Design review of a nanobody against an Arthrobacter excisionase-family DNA-binding protein

The nanobody covered a surface built from helices and their adjoining loops, where leucine, valine and tyrosine side chains lay among polar residues and exposed backbone. That surface belonged to a DNA binding domain-containing protein of the excisionase family from Arthrobacter. All structures and binding changes described here were predicted by computation, and none was observed in an experiment.

Target sequence: MDNQIDSNKTYLSVAQVAGHLNVSKMTIYRLVHTGKLPAVRIGQSYRVSEDAVAKYLEGGTVRAT

Starting nanobody: DVQLVESGGGLVQPGGSLRLSCAASGFTSSIASMGWFRQAPGKEREFIGSINWRGGGTFYAVSEKGRFTISRDNSKNTLYLQMNSLRPEDTAVYYCAARADKLPPFDYGYWGQGTLVTVSS

The two are predicted to dock like this:
């Protein structure tokens, strides 16, 4: 897991990502832990860039078509 | 099933504004999120942003830089995309999409036919 913050990106907590996508936090944690959603670890918490979320949604849509 | 119908596309000059609408009909209680995508000729489809259908919270792709705003009218099951400061590179077919699935990979299973936005002098 890449533990570096990129100052050019906006980062979200797992709770914020879950809220934006209207899904459970557990679902987001699973994606982070399996490496399917890139995240950085800060202490005991994870941060996910807005860009990573957008890319995940773009990739899922392409696969579904 | 859910049906999505976009409207509001057309020709606009650079620097102009345009508001797209997406009317949702059918069963809406199963929708988790609605969002906007676009695809320019010869390019991959691009995520613009989405709205949490229950709470109304919005999420945007970083590339928007605050030029686009997503909103909804709860009473009409209508999603909007307000586009300001339009540029020629915004020329694309704009799609409204809805997602019922709350499990990965969070596929958007419902799509409108798209509405063409052309930004040109």

Numbering runs sequentially along each chain and follows no antibody scheme. At the start, binder residues A32 in CDR1, N52 and T58 in CDR2, and R99 in CDR3 hydrogen-bonded to the target stretch from G19 to N22. Binder F47 and F59 rested on the target helix carrying A54. CDR3 reached target V23, T27 and L31, and framework residues F37 and W111 met target T61. Each step was made on the best design so far, called the incumbent, and compared with it.

The first variant, N52→Y, showed poorer predicted binding. In CDR2, the asparagine had hydrogen-bonded to the backbone of target G19 and to target N22, against which it also packed. The variant could not be placed reliably, so the contacts of tyrosine were unknown, but its ring was probably too long to stand in for a short amide. The starting design remained the incumbent.

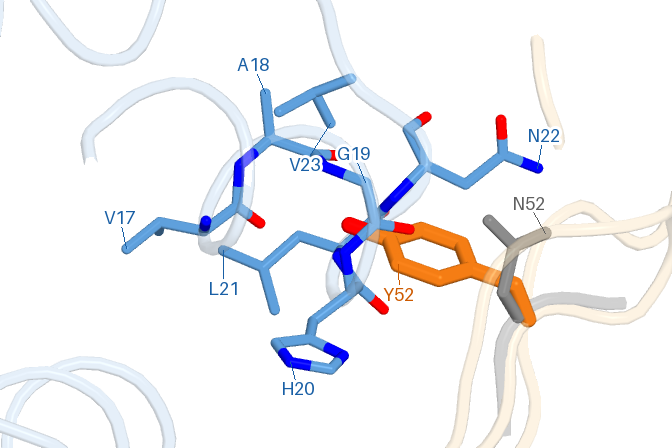
N52→Y laid onto the earlier pose near target G19, H20 and N22, with the old side chain gray, the new one orange and target residues blue. These views use one predicted model apiece and draw its polar contacts as dashes; some don't hold up in repeat predictions, and the text doesn't count them.

Judged against the incumbent, F106→N conferred greatly improved predicted binding. The CDR3 phenylalanine had lain on a largely hydrophobic target patch that included L21, V23, L31, Y56 and L57. Asparagine instead hydrogen-bonded to both the backbone and the side chain of target Y56, and sat against Y56, L57 and G60. Binder R99 gained a bond to the backbone of target N22, binder R45 and F59 gained packing, and binder K102 and P104 lost theirs. The small amide seemed to let the loop settle differently while satisfying polar groups that a phenyl ring could not. This variant became the incumbent.

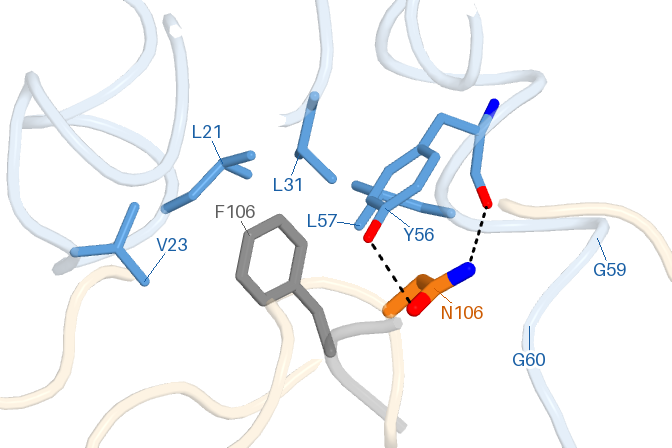
F106→N among target L21, V23, L31, Y56, L57 and G60.

For N106→Y, the predicted call was much weakened binding relative to the new incumbent. No dependable pose emerged to show what replaced the bonds to target Y56. Tyrosine can form hydrogen bonds too, but its hydroxyl lies at the far end of a ring and probably could not reproduce the geometry of the amide. N106 stayed.

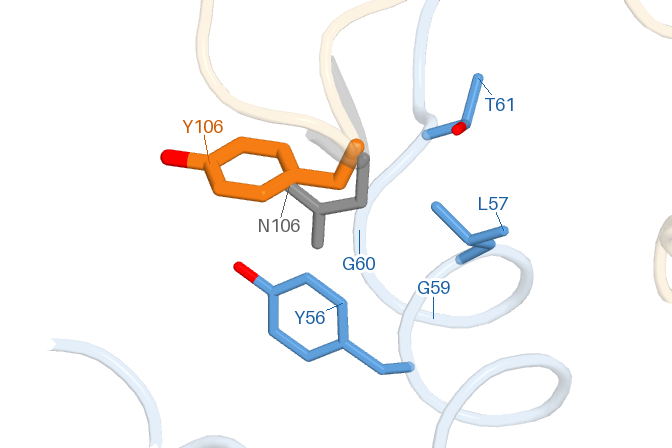
N106→Y beside target Y56, L57, G60 and T61.

Applied to the incumbent, R99→T + G109→A strongly disfavored modelled binding and was dropped. Within CDR3, R99 had bonded to the backbone of target L21 and N22, whereas G109 had only grazed target R63. Threonine lacks the reach of arginine, and alanine restricts a backbone more than glycine does. Either could have mattered, and the pose was too uncertain to tell them apart.

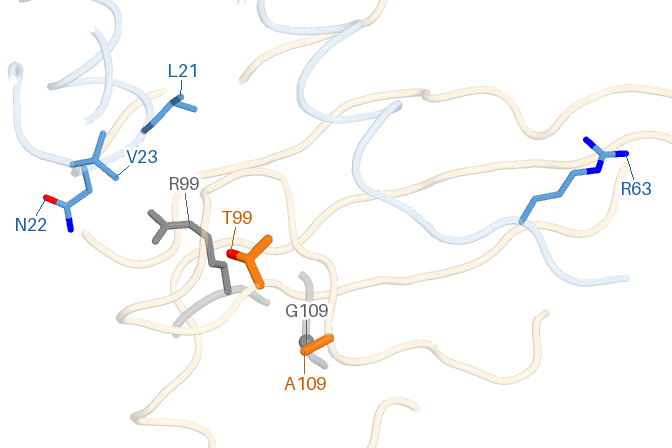
R99→T + G109→A with target L21, N22, V23 and R63.

The R99→A variant showed far poorer predicted binding and was also discarded. It had no reliable pose, but it isolated the arginine. A methyl group cannot donate hydrogen bonds, so the likely cost was the link to the backbone of target L21 and N22.

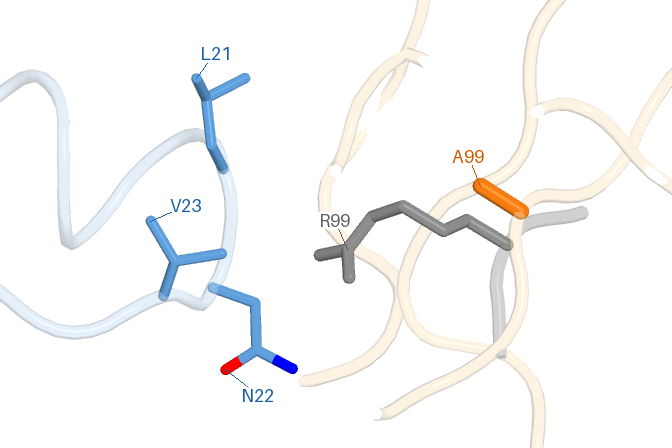
R99→A facing target L21, N22 and V23.

Against the same incumbent, P105→I conferred greatly diminished predicted binding. This CDR3 proline had covered target L21, V23, T27, L31 and Y56, and isoleucine kept all but T27. Elsewhere, binder R99 lost its bond to the backbone of target N22, and binder N106 its bond to the backbone of target Y56. New framework packing on target T61 did not compensate. The rigid proline ring may have held the loop in shape as well as supplying a hydrophobic surface, and it was retained.

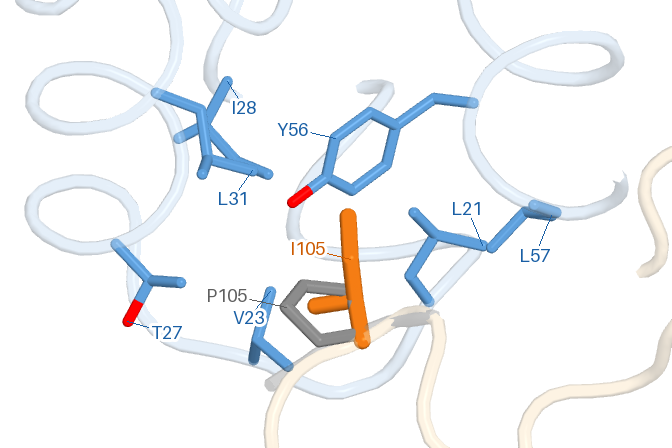
P105→I over target L21, V23, T27, L31 and Y56.

For T58→V + R99→W, the computed call was weakened binding, and the incumbent stood. Position 58 in CDR2 only brushed target H20 with either side chain. Tryptophan kept a bond to the backbone of target L21 and packed against L21 and L57, but did not bond to N22. Binder N52 also lost its bond to target N22, although binder S33, N106 and Y108 gained bonds to the target backbone. These partial replacements may explain why the loss was milder than with alanine at position 99.

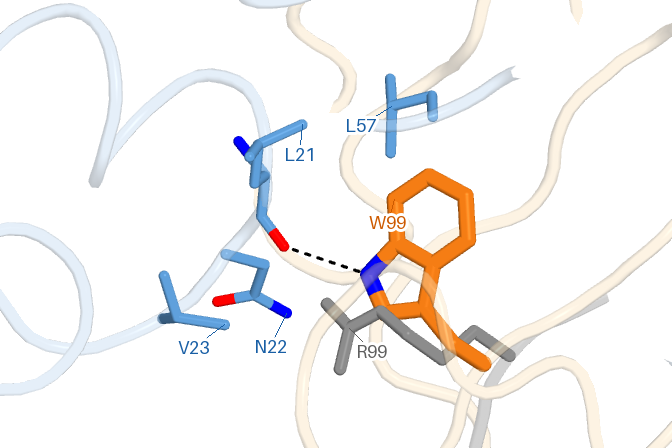
R99→W near target L21, N22, V23 and L57.

Made on the incumbent, R99→L + P105→I strongly disfavored predicted binding and was set aside. The complex was too uncertain for contacts to be read. Leucine has no side-chain donor for the backbone of target L21 and N22, and the isoleucine edit had already been costly alone, so the share of each was unclear.

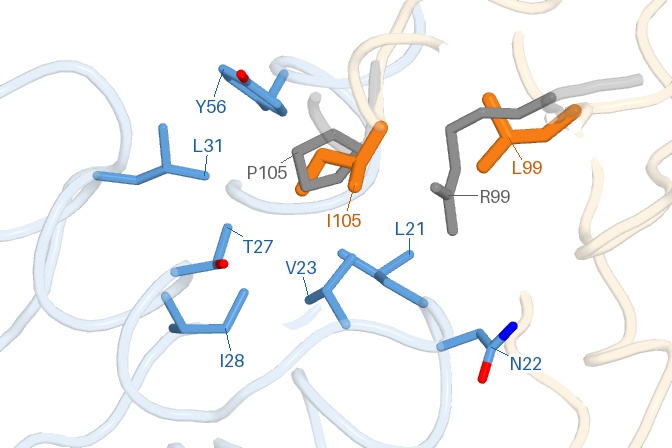
R99→L + P105→I with target L21, N22, V23, T27, L31 and Y56.

The G55→D + Y108→W variant showed better predicted binding. Position 55 in CDR2 made no lasting contact with the target before or after. In CDR3, tyrosine had merely skimmed target L57, T61 and R63, whereas tryptophan, whose indole carries an NH donor, hydrogen-bonded to the backbone of L57. Binder R45 came away from target V62, and binder N106 from target L57. The new bond made tryptophan the more visible candidate, but neither edit was tested alone. Both were carried forward with N106 in the new incumbent.

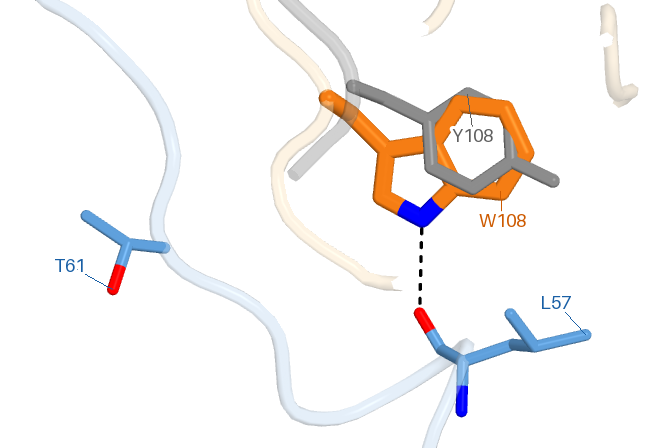
Y108→W beside target L57 and T61.

Judged against this incumbent, N106→I conferred much diminished modelled binding. Isoleucine lay against target L21, V23 and Y56 but could not make the bonds to Y56. Binder R99 lost its bond to target N22, and binder P105 slipped off target T27 and L31. As with the original phenylalanine, hydrophobic packing here appeared to be a poor trade for the amide, which was kept.

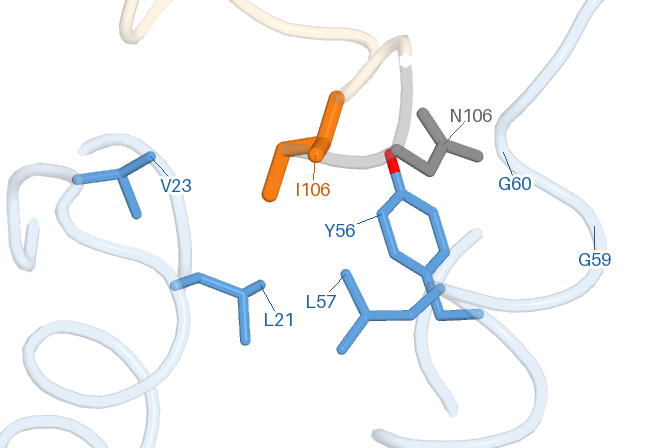
N106→I among target L21, V23, Y56 and G60.

For S50→M + P105→V, the predicted call was sharply weakened binding, and neither edit was adopted. The CDR2 serine had scarcely reached target L57, and methionine now packed against target L21. Valine, like isoleucine before it, held most of the proline's contacts but missed target T27. A new backbone bond between binder N106 and target T61 did not rescue the pair. Losing the proline was a plausible cause, although added bulk at position 50 could have contributed.

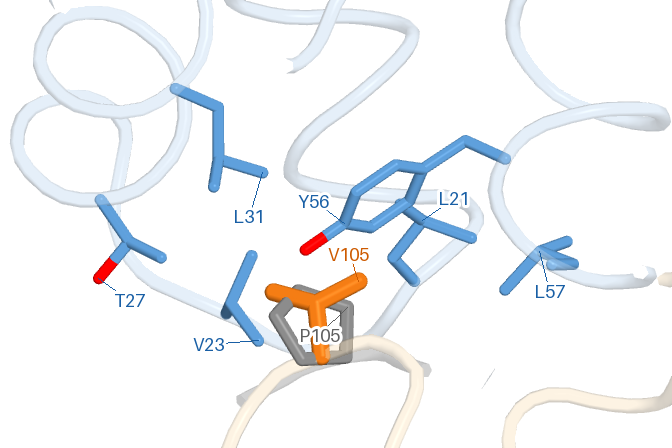
P105→V over target L21, V23, T27, L31 and Y56.

Applied to the incumbent, R99→Q + D107→A heavily disfavored computed binding and was rejected. The shorter glutamine did not maintain the bonds to the backbone of target L21 and N22, and alanine removed a salt bridge between CDR3 and target R63. Binder K102 picked up a bond to the backbone of target L21, but binder N52 and P105 both lost contacts. With these polar links removed together, the value of the salt bridge alone stayed unknown.

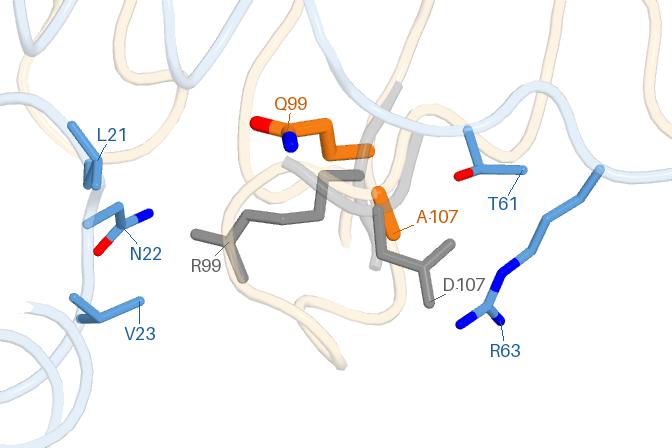
R99→Q + D107→A with target L21, N22, T61 and R63.

The R99→M variant showed far poorer predicted binding. Methionine is long and flexible, yet it made only a glancing contact with target L57 and no bonds to L21 or N22. Binder N106 and W108 gained backbone bonds to target T61, while binder P105 lost target L31. Length alone was apparently insufficient without the donors of the guanidinium group, and R99 remained.

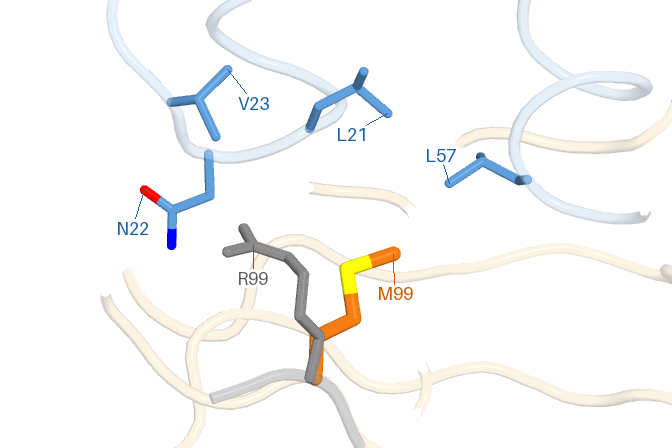
R99→M near target L21, N22, V23 and L57.

Compared with the incumbent, W53→Q + N106→V conferred greatly diminished predicted binding and was not kept. Position 53 in CDR2 stayed at the fringe of target N22. Valine still touched target Y56 but formed no hydrogen bond to it, and binder P105 lost target T27. This agreed with the other replacements of N106, although a cost from the glutamine could not be excluded.

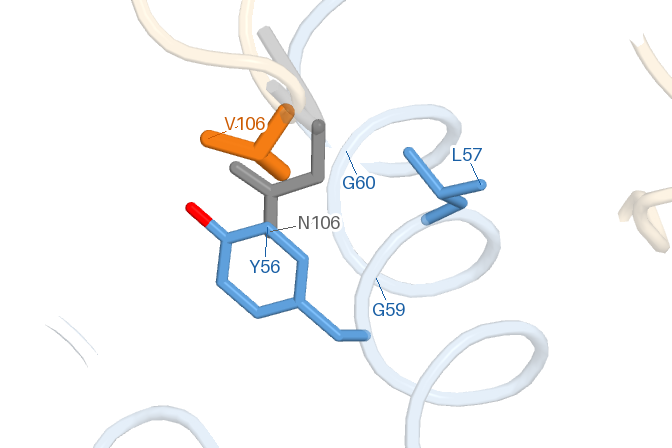
N106→V beside target Y56, L57, G59 and G60.

For N52→D + L103→K, the modelled call was severely weakened binding, leaving the incumbent in place. Aspartate kept the bond and packing with target N22 but lost the bond to the backbone of target G19, as would be expected if a carbonyl there needed the amide NH2. In CDR3, leucine had made no stable contact, and lysine only brushed target V23. The missing donor was a reasonable explanation, but the effects of the new charges were not separated.

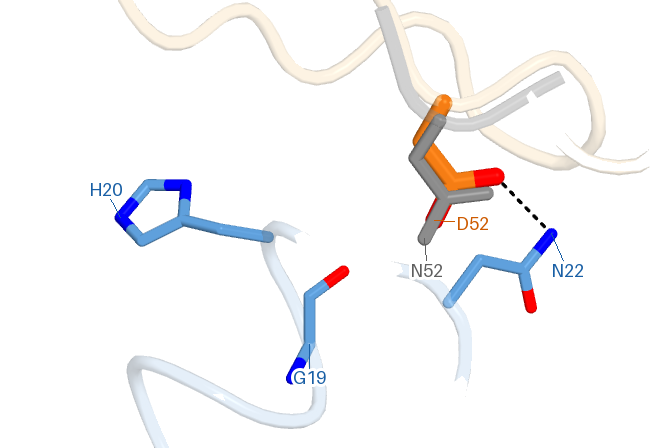
N52→D facing target G19, H20 and N22.

Introduced into the incumbent, N106→Y + W108→D strongly disfavored predicted binding and was dropped. The nanobody took up a different pose, in which neither new side chain held a contact with the target. Removing the bonds to target Y56 and L57 together may have left this part of CDR3 without an anchor.

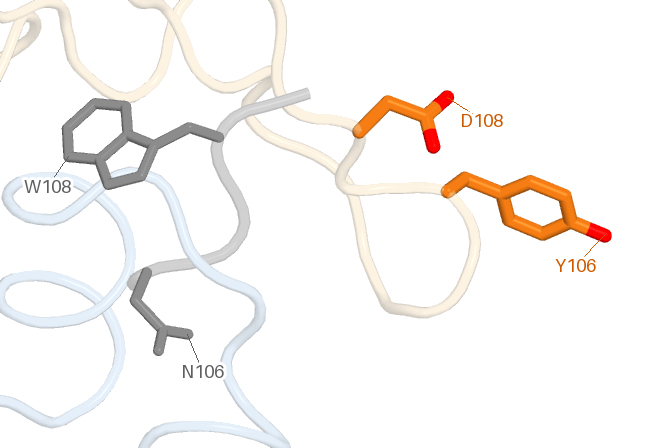
N106→Y + W108→D, with the old binder laid onto the variant's pose.

The S50→F + R54→Q variant showed much poorer predicted binding and was not adopted. Both edits lay in CDR2, where position 54 remained marginal to target N22. Phenylalanine added packing against target H20, L21 and L57, but binder N52 and R99 lost their bonds to target N22, and binder F59 lost target L57. The ring may have crowded its neighbors out of position, although it was never tested alone.

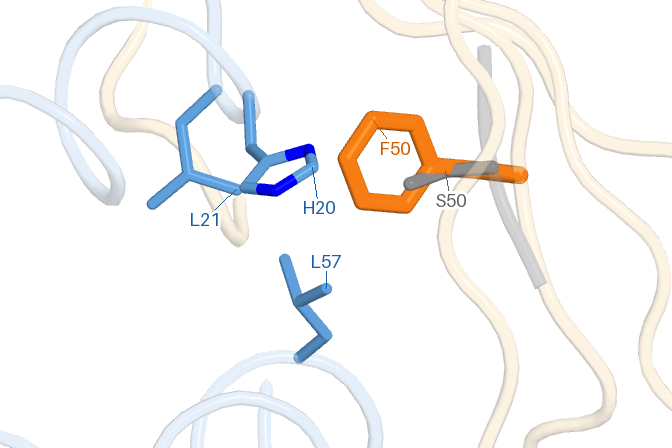
S50→F against target H20, L21 and L57.

The best design overall carried G55→D + F106→N + Y108→W. Its predicted binding was far better than that of the start, and its interface was modelled with moderate confidence.

Final nanobody: DVQLVESGGGLVQPGGSLRLSCAASGFTSSIASMGWFRQAPGKEREFIGSINWRDGGTFYAVSEKGRFTISRDNSKNTLYLQMNSLRPEDTAVYYCAARADKLPPNDWGYWGQGTLVTVSS

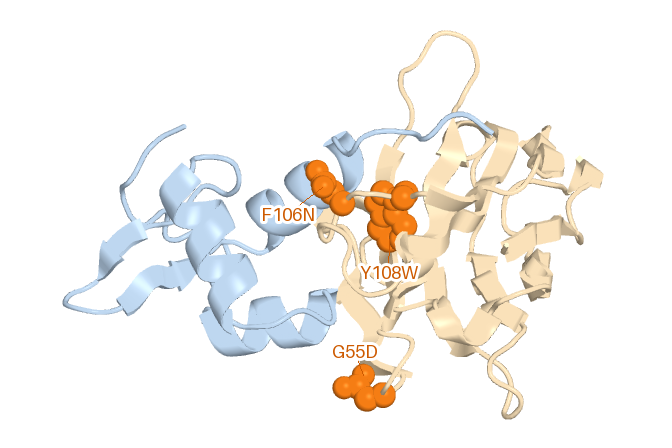
The whole final complex, with the target pale blue, the binder pale orange and the side chains that differ from the start as orange spheres.

The predictions favored a binder that covered the hydrophobic surface of this target and hydrogen-bonded to the backbone around it. In CDR3, that meant arginine at 99 for target L21 and N22, proline at 105 for the patch around target V23, T27 and L31, and asparagine at 106 for target Y56. In CDR2, it meant asparagine at 52 for target G19 and N22. Tryptophan at 108 for the backbone of target L57 and aspartate at 107 for target R63 were supported only by paired edits, as was the non-contacting D55. Binder F47 and F59 supplied aromatic packing on the helix around target A54, binder A32 bonded through its backbone to target N22, and binder W111 rested on target V62, but none of these was varied.

The predictions argued against aromatic or aliphatic side chains at binder position 106, branched replacements for P105, and every tested substitute for R99 or N52. Less directly, they argued against bulk at position 50. Extra packing repeatedly failed to pay when it came at the expense of the hydrogen bonds to target N22 or Y56.